Mutations in an antibody Fv against an archaeal thioredoxin-like protein

The binder covered a surface of an archaeal thioredoxin-like fold domain-containing protein, centred on a loop with neighbouring charged and hydrophobic residues and bordered by strands and helices. All structures and binding effects described here were model predictions, not experimental findings.

Target sequence: MPPTEIKLVKELGYERIECTCGMAVLSKDPTPEITATVKKIAVEEGAKFSIIDTSVHPEVIKKYNIRELPAVIIGKNTYSIDENILRSAIRKEKA

Starting Fv: VH: EVQLVESGGGLVQPGGSLRLSCAASGYTIRYYSTHWVRQAPGKGLEWVARVRAFASSTSYNQKFKGRFTLSVDNSKNTAYLQMNSLRAEDTAVYYCARSPGRWWGQGTLVTVSS VL: DIQMTQSPSSLSASVGDRVTITCRSSQSLLGNDGTYRLHWYQQKPGKAPKLLIYTASRLQSGVPSRFSGSGSGTDFTLTISSLQPEDFATYFCSQDYDDPYTFGQGTKVEIK

Structure prediction before any mutation:
């Protein structure tokens, strides 16, 4: 069976920096503490973690009826950032 | 600290227009749903509209379709409710609220009277 | 539109009484995540509504434990186990399952 996946959906910011290559645009996580919290839950529950940047994939918002950012997708369902809810949802998806 | 402050209410004649503001602080308004809810004197709560700036999405109570327009200025962290063709029955306190509905402003009174 | 019907419209009670308020929706409020999109608010005169219970049964942070919510499908109940002086207010249920969002007509809880 494929591993259970937890996807953190958020809008990443960006910074313009100057380097020897000229001008570069770098993604910046505006909420790194939320990212760390969700990643920790994924590791502890044995789920694969990934981030979906709505700046790159805006179609996800409509597909999953996302009501606020950031949000978490597990299976076909969308969840707000709540540790007990997320752990319960991962365990249910694994079963 | 999350705060929402409504402004722009006042007395207006029937057929007039008014723009309400909902200034948000303590969070980025773009990433949350912002609602307008109104309450006529001595009456219950009535949902008016919702905007989700991150989704370029608005939804209106059909009762107000064509008269009210909701928008967000991300640089000012503020939502706006443009109300046109106002009627006496639009007299109410107008609240803005953030989903999930824990945070409400204190409201701004709109009085539509001759 | 989803109709929200509260009962009773008003009640009189004494401090220490157990109070129950019901809310019925015209259709199921069960969301895709397995929670009910039903919320309870308290409102005092001249003040904005205050969230008490979200998703039918979860107590909002800072709300006293004498408040509880229950129910499923279309029938929901707010319970105050031992009424306190600060609980005399109007209570509303609401749904955010589908647009337009709608509220119950309110239940005024008055001192006896």
């Amino acid at each position: 069976m494929p591993p259970t996946e937890i996807k953190l959906v958020k809008e990443l910011g960006y910074e313009r920096i100057e380097c020897t290559c000229g001008m570069a645009v770098l993604s910046k996580d505006p909420t790194p503490e939320i990212t760390a919290t969700v990643k920790k839950i994924a590791v502890e529950e044995g789920a694969k973690f990934s981030i979906i940047d709505t700046s790159v994939h805006p179609e996800v918002i409509k597909k999953y009826n996302i009501r606020e950012l950031p949000a978490v997708i597990i299976g076909k369902n969308t969840y707000s950032i709540d540790e007990n809810i997320l752990r319960s949802a991962i365990r249910k998806e694994k079963a | 600290e999350v705060q929402l402050v409504e402004s722009g209410g006042g007395l207006v004649q029937p057929g007039g227009s008014l723009r309400l503001s909902c200034a948000a602080s303590g969070y980025t308004i773009r990433y949350y749903s912002t609602h307008w809810v109104r309450q006529a004197p001595g009456k219950g709560l009535e949902w008016v509209a919702r905007v989700r700036a991150f989704a370029s999405s608005t939804s209106y109570n059909q009762k107000f379709k064509g008269r009210f327009t909701l928008s967000v200025d991300n640089s000012k962290n503020t939502a706006y409710l443009q109300m046109n063709s106002l009627r006496a029955e639009d007299t109410a306190v107008y609240y803005c609220a953030r989903s999930p509905g824990r945070w409400w402003g204190q409201g701004t009174l709109v009085t539509v009277s001759s | 539109d989803i109709q929200m019907t509260q009962s009773p419209s008003s009640l009189s009670a004494s401090v220490g009484d157990r109070v129950t308020i019901t809310c019925r929706s015209s259709q199921s409020l069960l969301g895709n995540d397995g929670t009910y999109r039903l919320h309870w608010y308290q409102q005092k005169p001249g003040k904005a509504p205050k969230l008490l219970i979200y998703t039918a049964s979860r107590l909002q942070s800072g709300v006293p434990s004498r408040f509880s919510g229950s129910g499923s499908g279309t029938d929901f109940t707010l319970t105050i186990s031992s009424l306190q002086p600060e609980d005399f207010a109007t209570y509303f249920c609401s749904q955010d399952y589908d647009d337009p969002y709608t509220f119950g007509q309110g239940t005024k809880v008055e001192i006896k």

Residues are numbered sequentially along each chain, without an antibody numbering scheme. The central target loop ran from Asn65 to Leu69, with Glu11, Ile61, Asn77 to Tyr79 and Ile85 elsewhere in the site. Each mutant was compared with its parent, the best design up to that point.

The heavy-chain A55Y mutant, in CDR-H2, was predicted to be a worse binder than the parent. Ala55 had only grazed target Ile61, and the mutant could not be placed reliably on the target. A tyrosine ring may have been too large for this position.

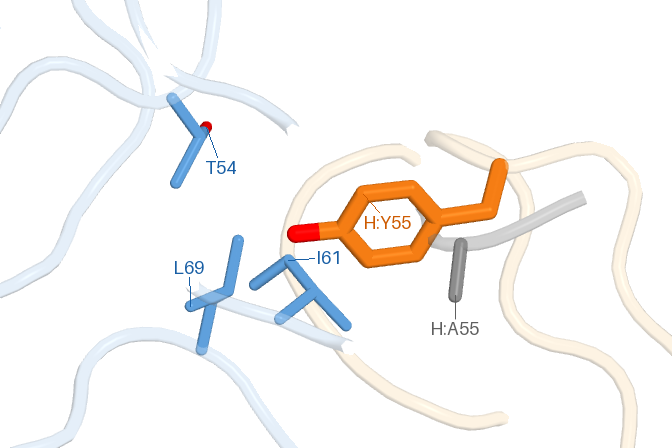
Heavy-chain A55Y near target Thr54, Ile61 and Leu69, with the old side chain in gray, the new one in orange and target residues in blue. Here and below, any dashes link polar atoms that lie close in one sampled model; the text counts only contacts that most of the models share.

In the presence of heavy-chain Y32I and light-chain R58W, predicted binding appeared essentially unaffected. In CDR-H1, Ile32 lay against target Glu68 as the tyrosine had. In CDR-L2, Trp58 traded the arginine's salt bridge to target Asp82 and contact with Ile85 for packing against Asn84, while light-chain Tyr54 gained a hydrogen bond to Asp82. These exchanges may have balanced out, and the parent was kept.

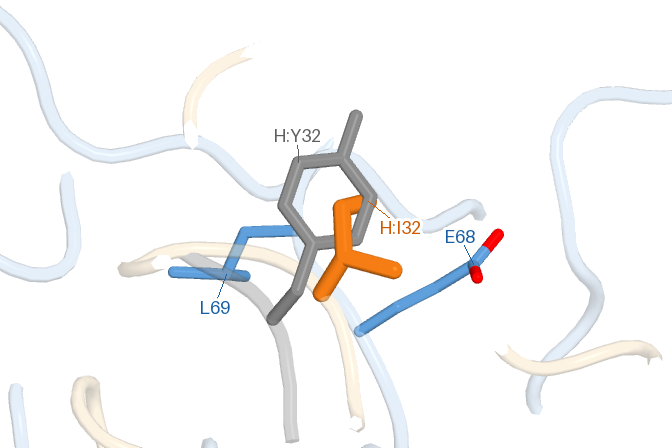
Heavy-chain Y32I beside target Glu68 and Leu69.

With heavy-chain R52Y and S99D, predicted binding deteriorated. Arg52 in CDR-H2 had rested against target Arg67 despite their like charges, and Ser99 in CDR-H3 had lightly touched target Glu68. The mutant had no dependable bound structure. An aspartate near Glu68 could have been repelled, but the two mutations' effects were not separable.

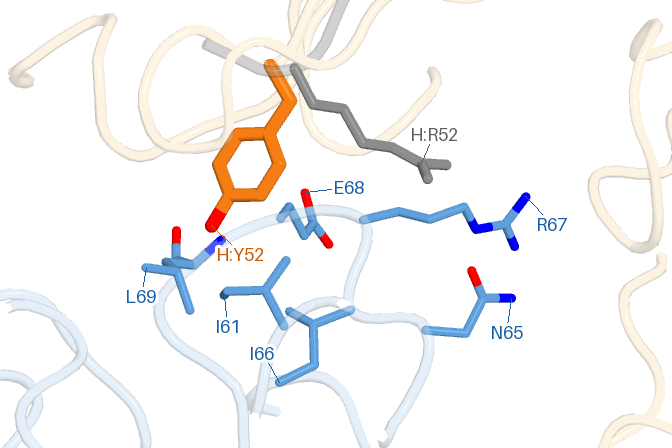
Heavy-chain R52Y with target Ile61 and the Asn65 to Leu69 loop.

Under heavy-chain P100L and light-chain N32K, interaction with the target was predicted to be disfavoured. Pro100 in CDR-H3 and Asn32 in CDR-L1 had only brushed target Glu68 and Asn77, respectively, and the mutant's placement was uncertain. Such marginal contacts did not explain the loss, although removing a proline can loosen a loop.

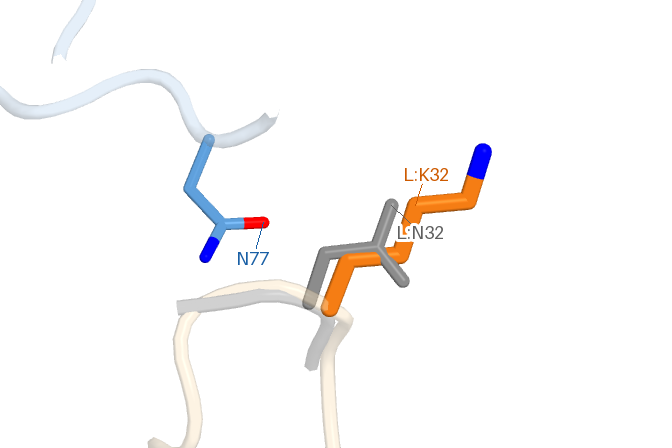
Light-chain N32K near target Asn77, overlaid on the parent's pose.

The light-chain D96Q mutant, in CDR-L3, was modelled as a better binder than the parent. Asp96 had formed a salt bridge and a backbone hydrogen bond with target Arg67, and Gln96 kept only the hydrogen bond. The contacts did not account for the gain, although a neutral amide might have been easier to bury than a carboxylate. This mutant became the parent.

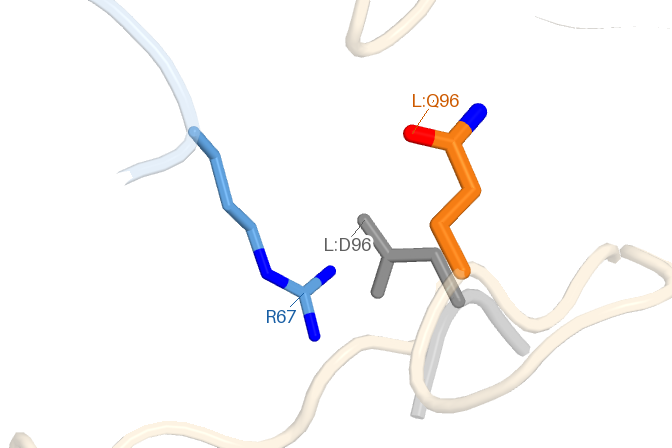
Light-chain D96Q beside target Arg67.

In the presence of heavy-chain Y32N, predicted binding appeared greatly diminished. Tyr32 had packed against target Glu68, whereas the asparagine mutant found no reliable position. Since isoleucine had been tolerated in a double mutant, the site probably needed nonpolar surface against the glutamate, which a short amide supplies poorly.

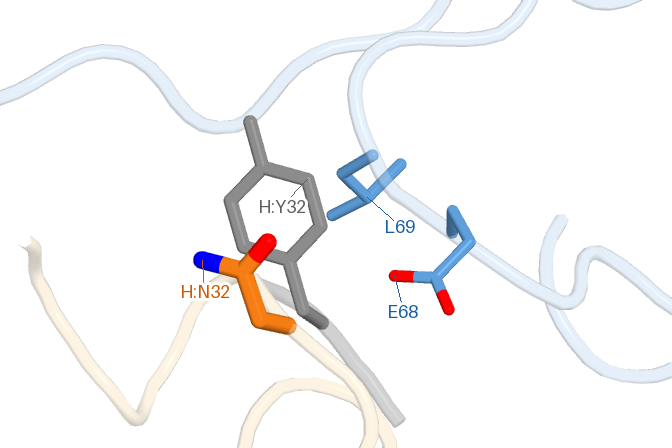
Heavy-chain Y32N near target Glu68 and Leu69.

For heavy-chain R30D with light-chain D33Y, computed binding deteriorated sharply. Arg30 in CDR-H1 had formed a salt bridge with target Glu11, while Asp33 in CDR-L1 had skimmed target Thr78 and Tyr79. No trustworthy complex emerged. Placing an acid opposite Glu11 was a plausible cause, but the added tyrosine could also have contributed.

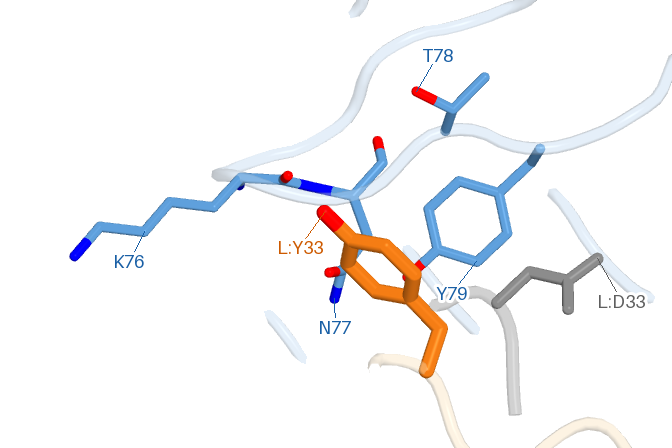
Light-chain D33Y near target Lys76, Asn77, Thr78 and Tyr79, overlaid on the parent's pose.

Under heavy-chain R30E and Y31V, both in CDR-H1, the modelled interaction was strongly disfavoured. Alongside the Arg30 salt bridge, Tyr31 had hydrogen-bonded to target Glu11, packed against Glu11 and Leu69, and formed a backbone-to-backbone hydrogen bond with Leu69. The mutant's binding mode was unresolved. Neither glutamate nor valine has a side chain suited to pairing with a carboxylate, so the hold on Glu11 was probably lost.

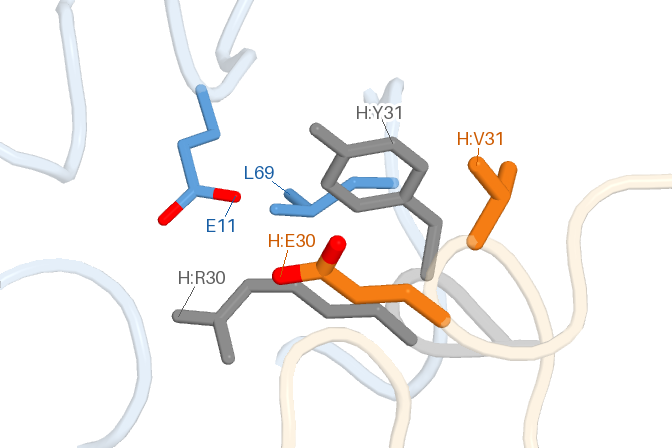
Heavy-chain Y31V and R30E with target Glu11 and Leu69, overlaid on the parent's pose.

The heavy-chain Y31H and F54V mutant was predicted to be a far worse binder than the parent. Phe54 in CDR-H2 had lain across target Ile61, Ile66, Arg67, Glu68 and Leu69, the last of which Tyr31 also touched. The mutant could not be positioned with confidence. Both replacements were smaller and may have left this largely hydrophobic patch underfilled.

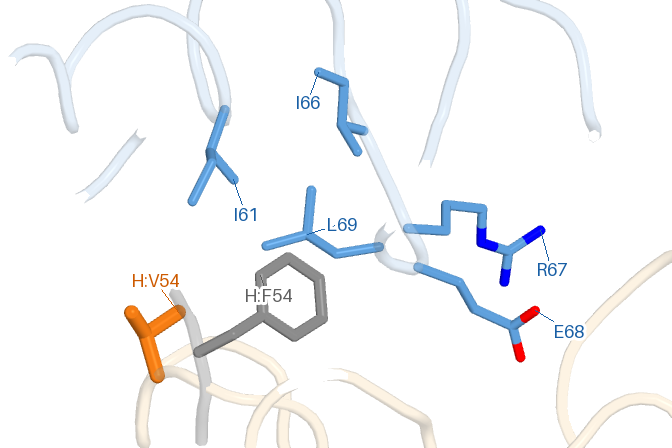
Heavy-chain F54V with target Ile61 and Ile66 to Leu69.

In the presence of light-chain Y101D, in CDR-L3, modelled binding appeared about the same. Tyr101 had made only glancing contact with target Arg67. Asp101 made no lasting target contact, while light-chain Arg37 gained packing against Arg67. The new charge apparently found no partner on the target, and the parent was retained.

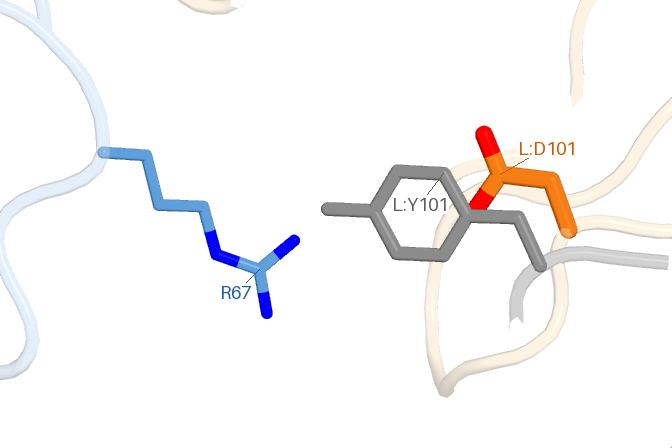
Light-chain Y101D near target Arg67.

With heavy-chain R30H and F54Y, predicted binding fell steeply. The mutations altered both the salt bridge to target Glu11 and the ring covering Ile61 and the central loop, and no credible bound arrangement resulted. Histidine is shorter than arginine and mostly neutral, while tyrosine adds a polar hydroxyl, so either could have contributed.

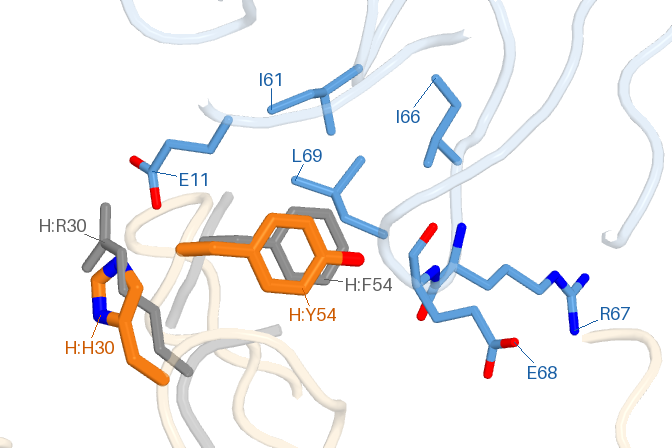
Heavy-chain F54Y and R30H with target Glu11, Ile61 and Ile66 to Leu69, overlaid on the parent's pose.

Under light-chain Y101W, interaction with the target was predicted to be favoured. Trp101 lost the tyrosine's faint contact with target Arg67 and made no persistent one of its own, so the contacts offered no explanation. The larger ring might have helped indirectly by supporting neighbouring loops. Y101W was carried forward with D96Q.

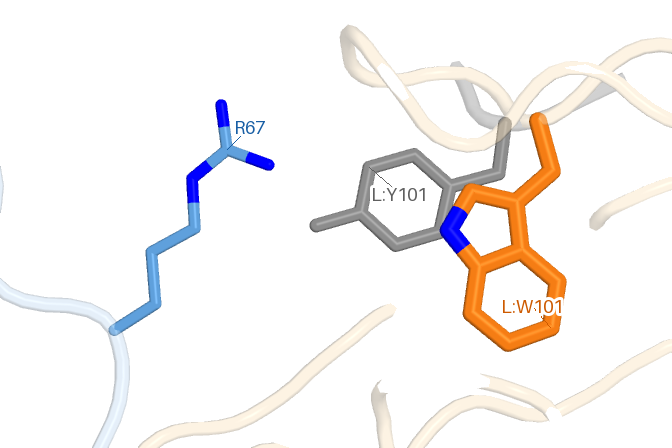
Light-chain Y101W near target Arg67.

The heavy-chain Y32K and light-chain G31Y mutant was computed to be a better binder than the parent. Lys32 preserved the packing against target Glu68 and added a salt bridge to it, along with a hydrogen bond to the Leu69 backbone. Lysine's long hydrocarbon chain and charged tip plausibly suited both needs. In CDR-L1, where Gly31 had made no stable contact, the new tyrosine packed against and hydrogen-bonded to target Arg67. Heavy-chain Ala55 lost its contact with Ile61. Both mutations entered the parent, and neither could be credited alone.

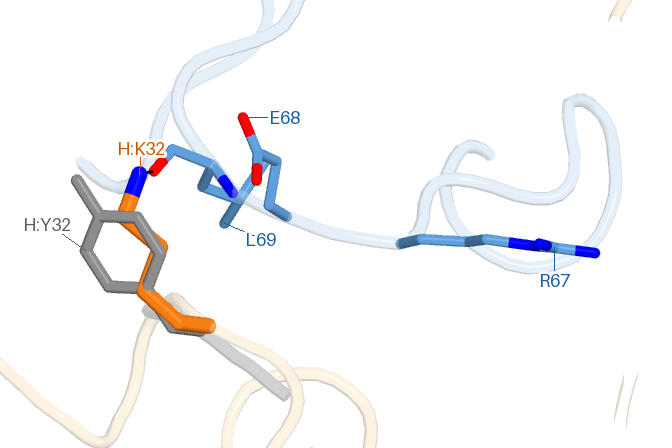
Heavy-chain Y32K with target Arg67, Glu68 and Leu69.

In the presence of heavy-chain S33Y, in CDR-H1, computed binding appeared severely diminished. Ser33 had hydrogen-bonded to the backbone of target Arg67, and the mutant lacked a convincing bound structure. A serine reaching the main chain implies a close approach, which probably left no room for a ring.

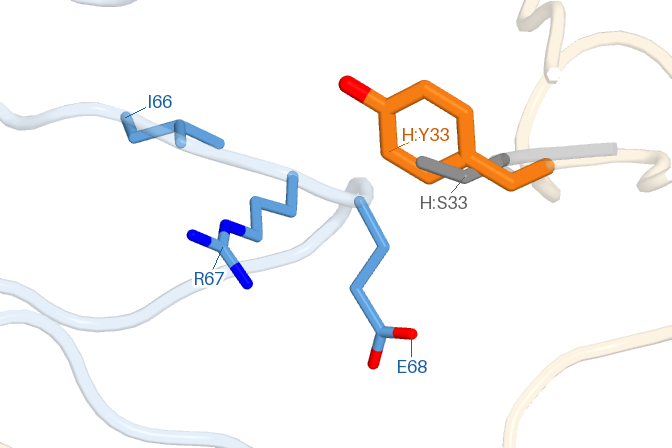
Heavy-chain S33Y near target Ile66, Arg67 and Glu68, overlaid on the parent's pose.

For heavy-chain F54Y alone, predicted binding deteriorated. Tyr54 still packed against target Ile61, Arg67, Glu68 and Leu69, but lost the packing against Ile66 and formed hydrogen bonds to the backbone of Ile66, Arg67 and Glu68. These bonds apparently did not repay the cost of burying a hydroxyl where the plain ring had fitted.

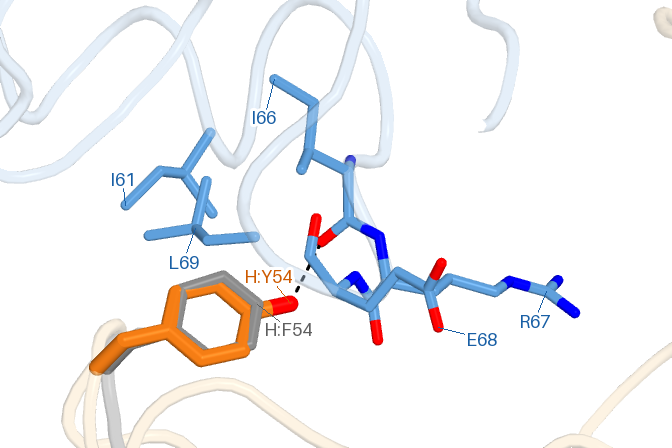
Heavy-chain F54Y with target Ile61 and Ile66 to Leu69.

Under heavy-chain S33R and R52I, the computed interaction was disfavoured. Arg33 lost the serine's backbone hydrogen bond and pressed a positive charge against target Arg67, while Ile52 kept the packing on Arg67 without the charge. Light-chain Asp99 gained a salt bridge to Arg67, and light-chain Arg37 was no longer close to it. However, heavy-chain Lys32 no longer packed against Glu68, nor light-chain Tyr31 against Arg67, suggesting a disturbed fit around the loop.

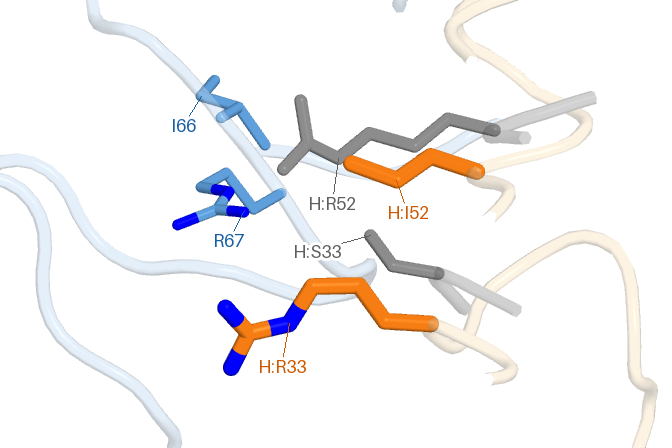
Heavy-chain R52I and S33R with target Ile66 and Arg67.

The heavy-chain Y31K mutant was modelled as a much worse binder than the parent. Lys31 kept the backbone hydrogen bond and packing with target Leu69 but lost both the hydrogen bond and the packing with Glu11. Although oppositely charged, it formed no salt bridge there. The tyrosine's rigid ring and hydroxyl seemed to matter more than charge.

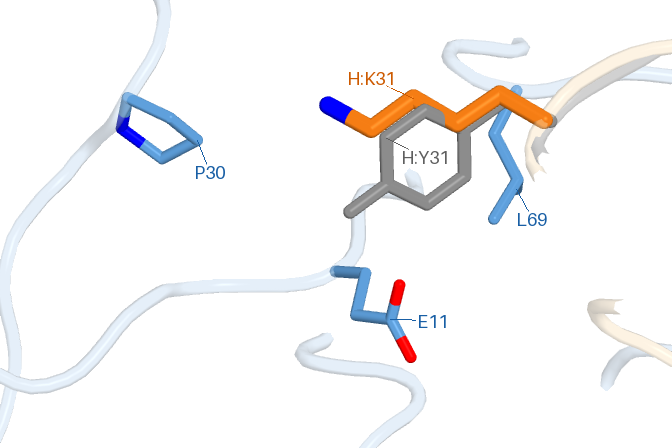
Heavy-chain Y31K with target Glu11, Pro30 and Leu69.

In the presence of heavy-chain S33R alone, predicted binding appeared greatly reduced. Arg33 again replaced the backbone hydrogen bond with like-charge contact against target Arg67. Heavy-chain Arg52 left the vicinity of that charge and hydrogen-bonded to the target Ile66 backbone. The loss exceeded that seen with R52I present, suggesting that crowding of arginines added to the penalty. As with tyrosine, a large side chain fared poorly in place of Ser33.

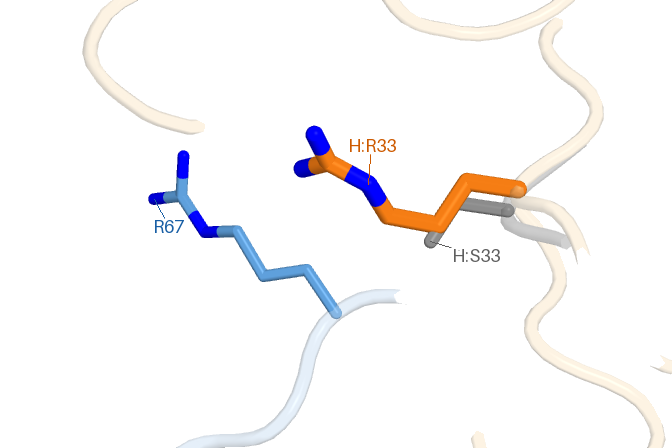
Heavy-chain S33R beside target Arg67.

The best design overall carried heavy-chain Y32K and light-chain G31Y, D96Q and Y101W. It was predicted to bind far better than the starting Fv, with a confidently modelled interface.

Final Fv: VH: EVQLVESGGGLVQPGGSLRLSCAASGYTIRYKSTHWVRQAPGKGLEWVARVRAFASSTSYNQKFKGRFTLSVDNSKNTAYLQMNSLRAEDTAVYYCARSPGRWWGQGTLVTVSS VL: DIQMTQSPSSLSASVGDRVTITCRSSQSLLYNDGTYRLHWYQQKPGKAPKLLIYTASRLQSGVPSRFSGSGSGTDFTLTISSLQPEDFATYFCSQQYDDPWTFGQGTKVEIK

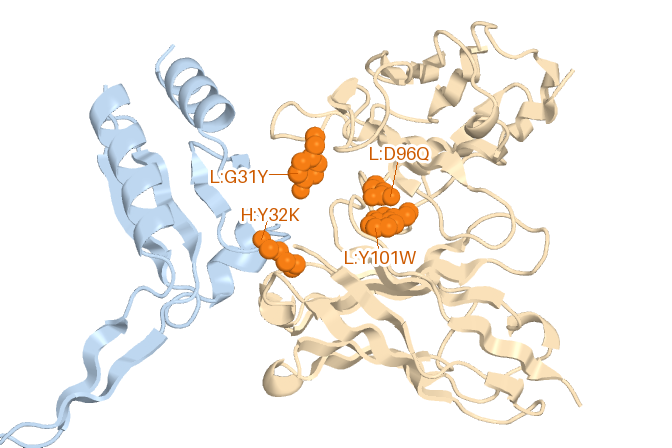
The final complex, with the target in pale blue, the binder in pale orange and side chains that differ from the start as orange spheres.

Overall, the predictions favoured a binder that gripped the target's Ile66 to Leu69 loop and Glu11, chiefly through the heavy chain. The preferred heavy-chain residues were Tyr31, linking Glu11 and Leu69; a long side chain at position 32, with lysine pairing with Glu68; small Ser33 against the Arg67 backbone; and Phe54, without a hydroxyl, across Ile61 and the loop. Arg30 supplied a salt bridge to Glu11, although it was only ever replaced alongside other mutations. From the light chain, target Arg67 received packing and a hydrogen bond from Tyr31, a backbone hydrogen bond from Tyr97 and a salt bridge from Asp98, while Asn32 and Asp33 touched target Asn77 and Tyr79. Light-chain Gln96 and Trp101 were favoured for reasons the contacts did not reveal. The predictions argued against bulk at heavy-chain positions 33 and 55, a short polar residue at heavy-chain 32, replacing heavy-chain Tyr31 or Phe54, further positive charge beside Arg67 and, less certainly, acids facing Glu11.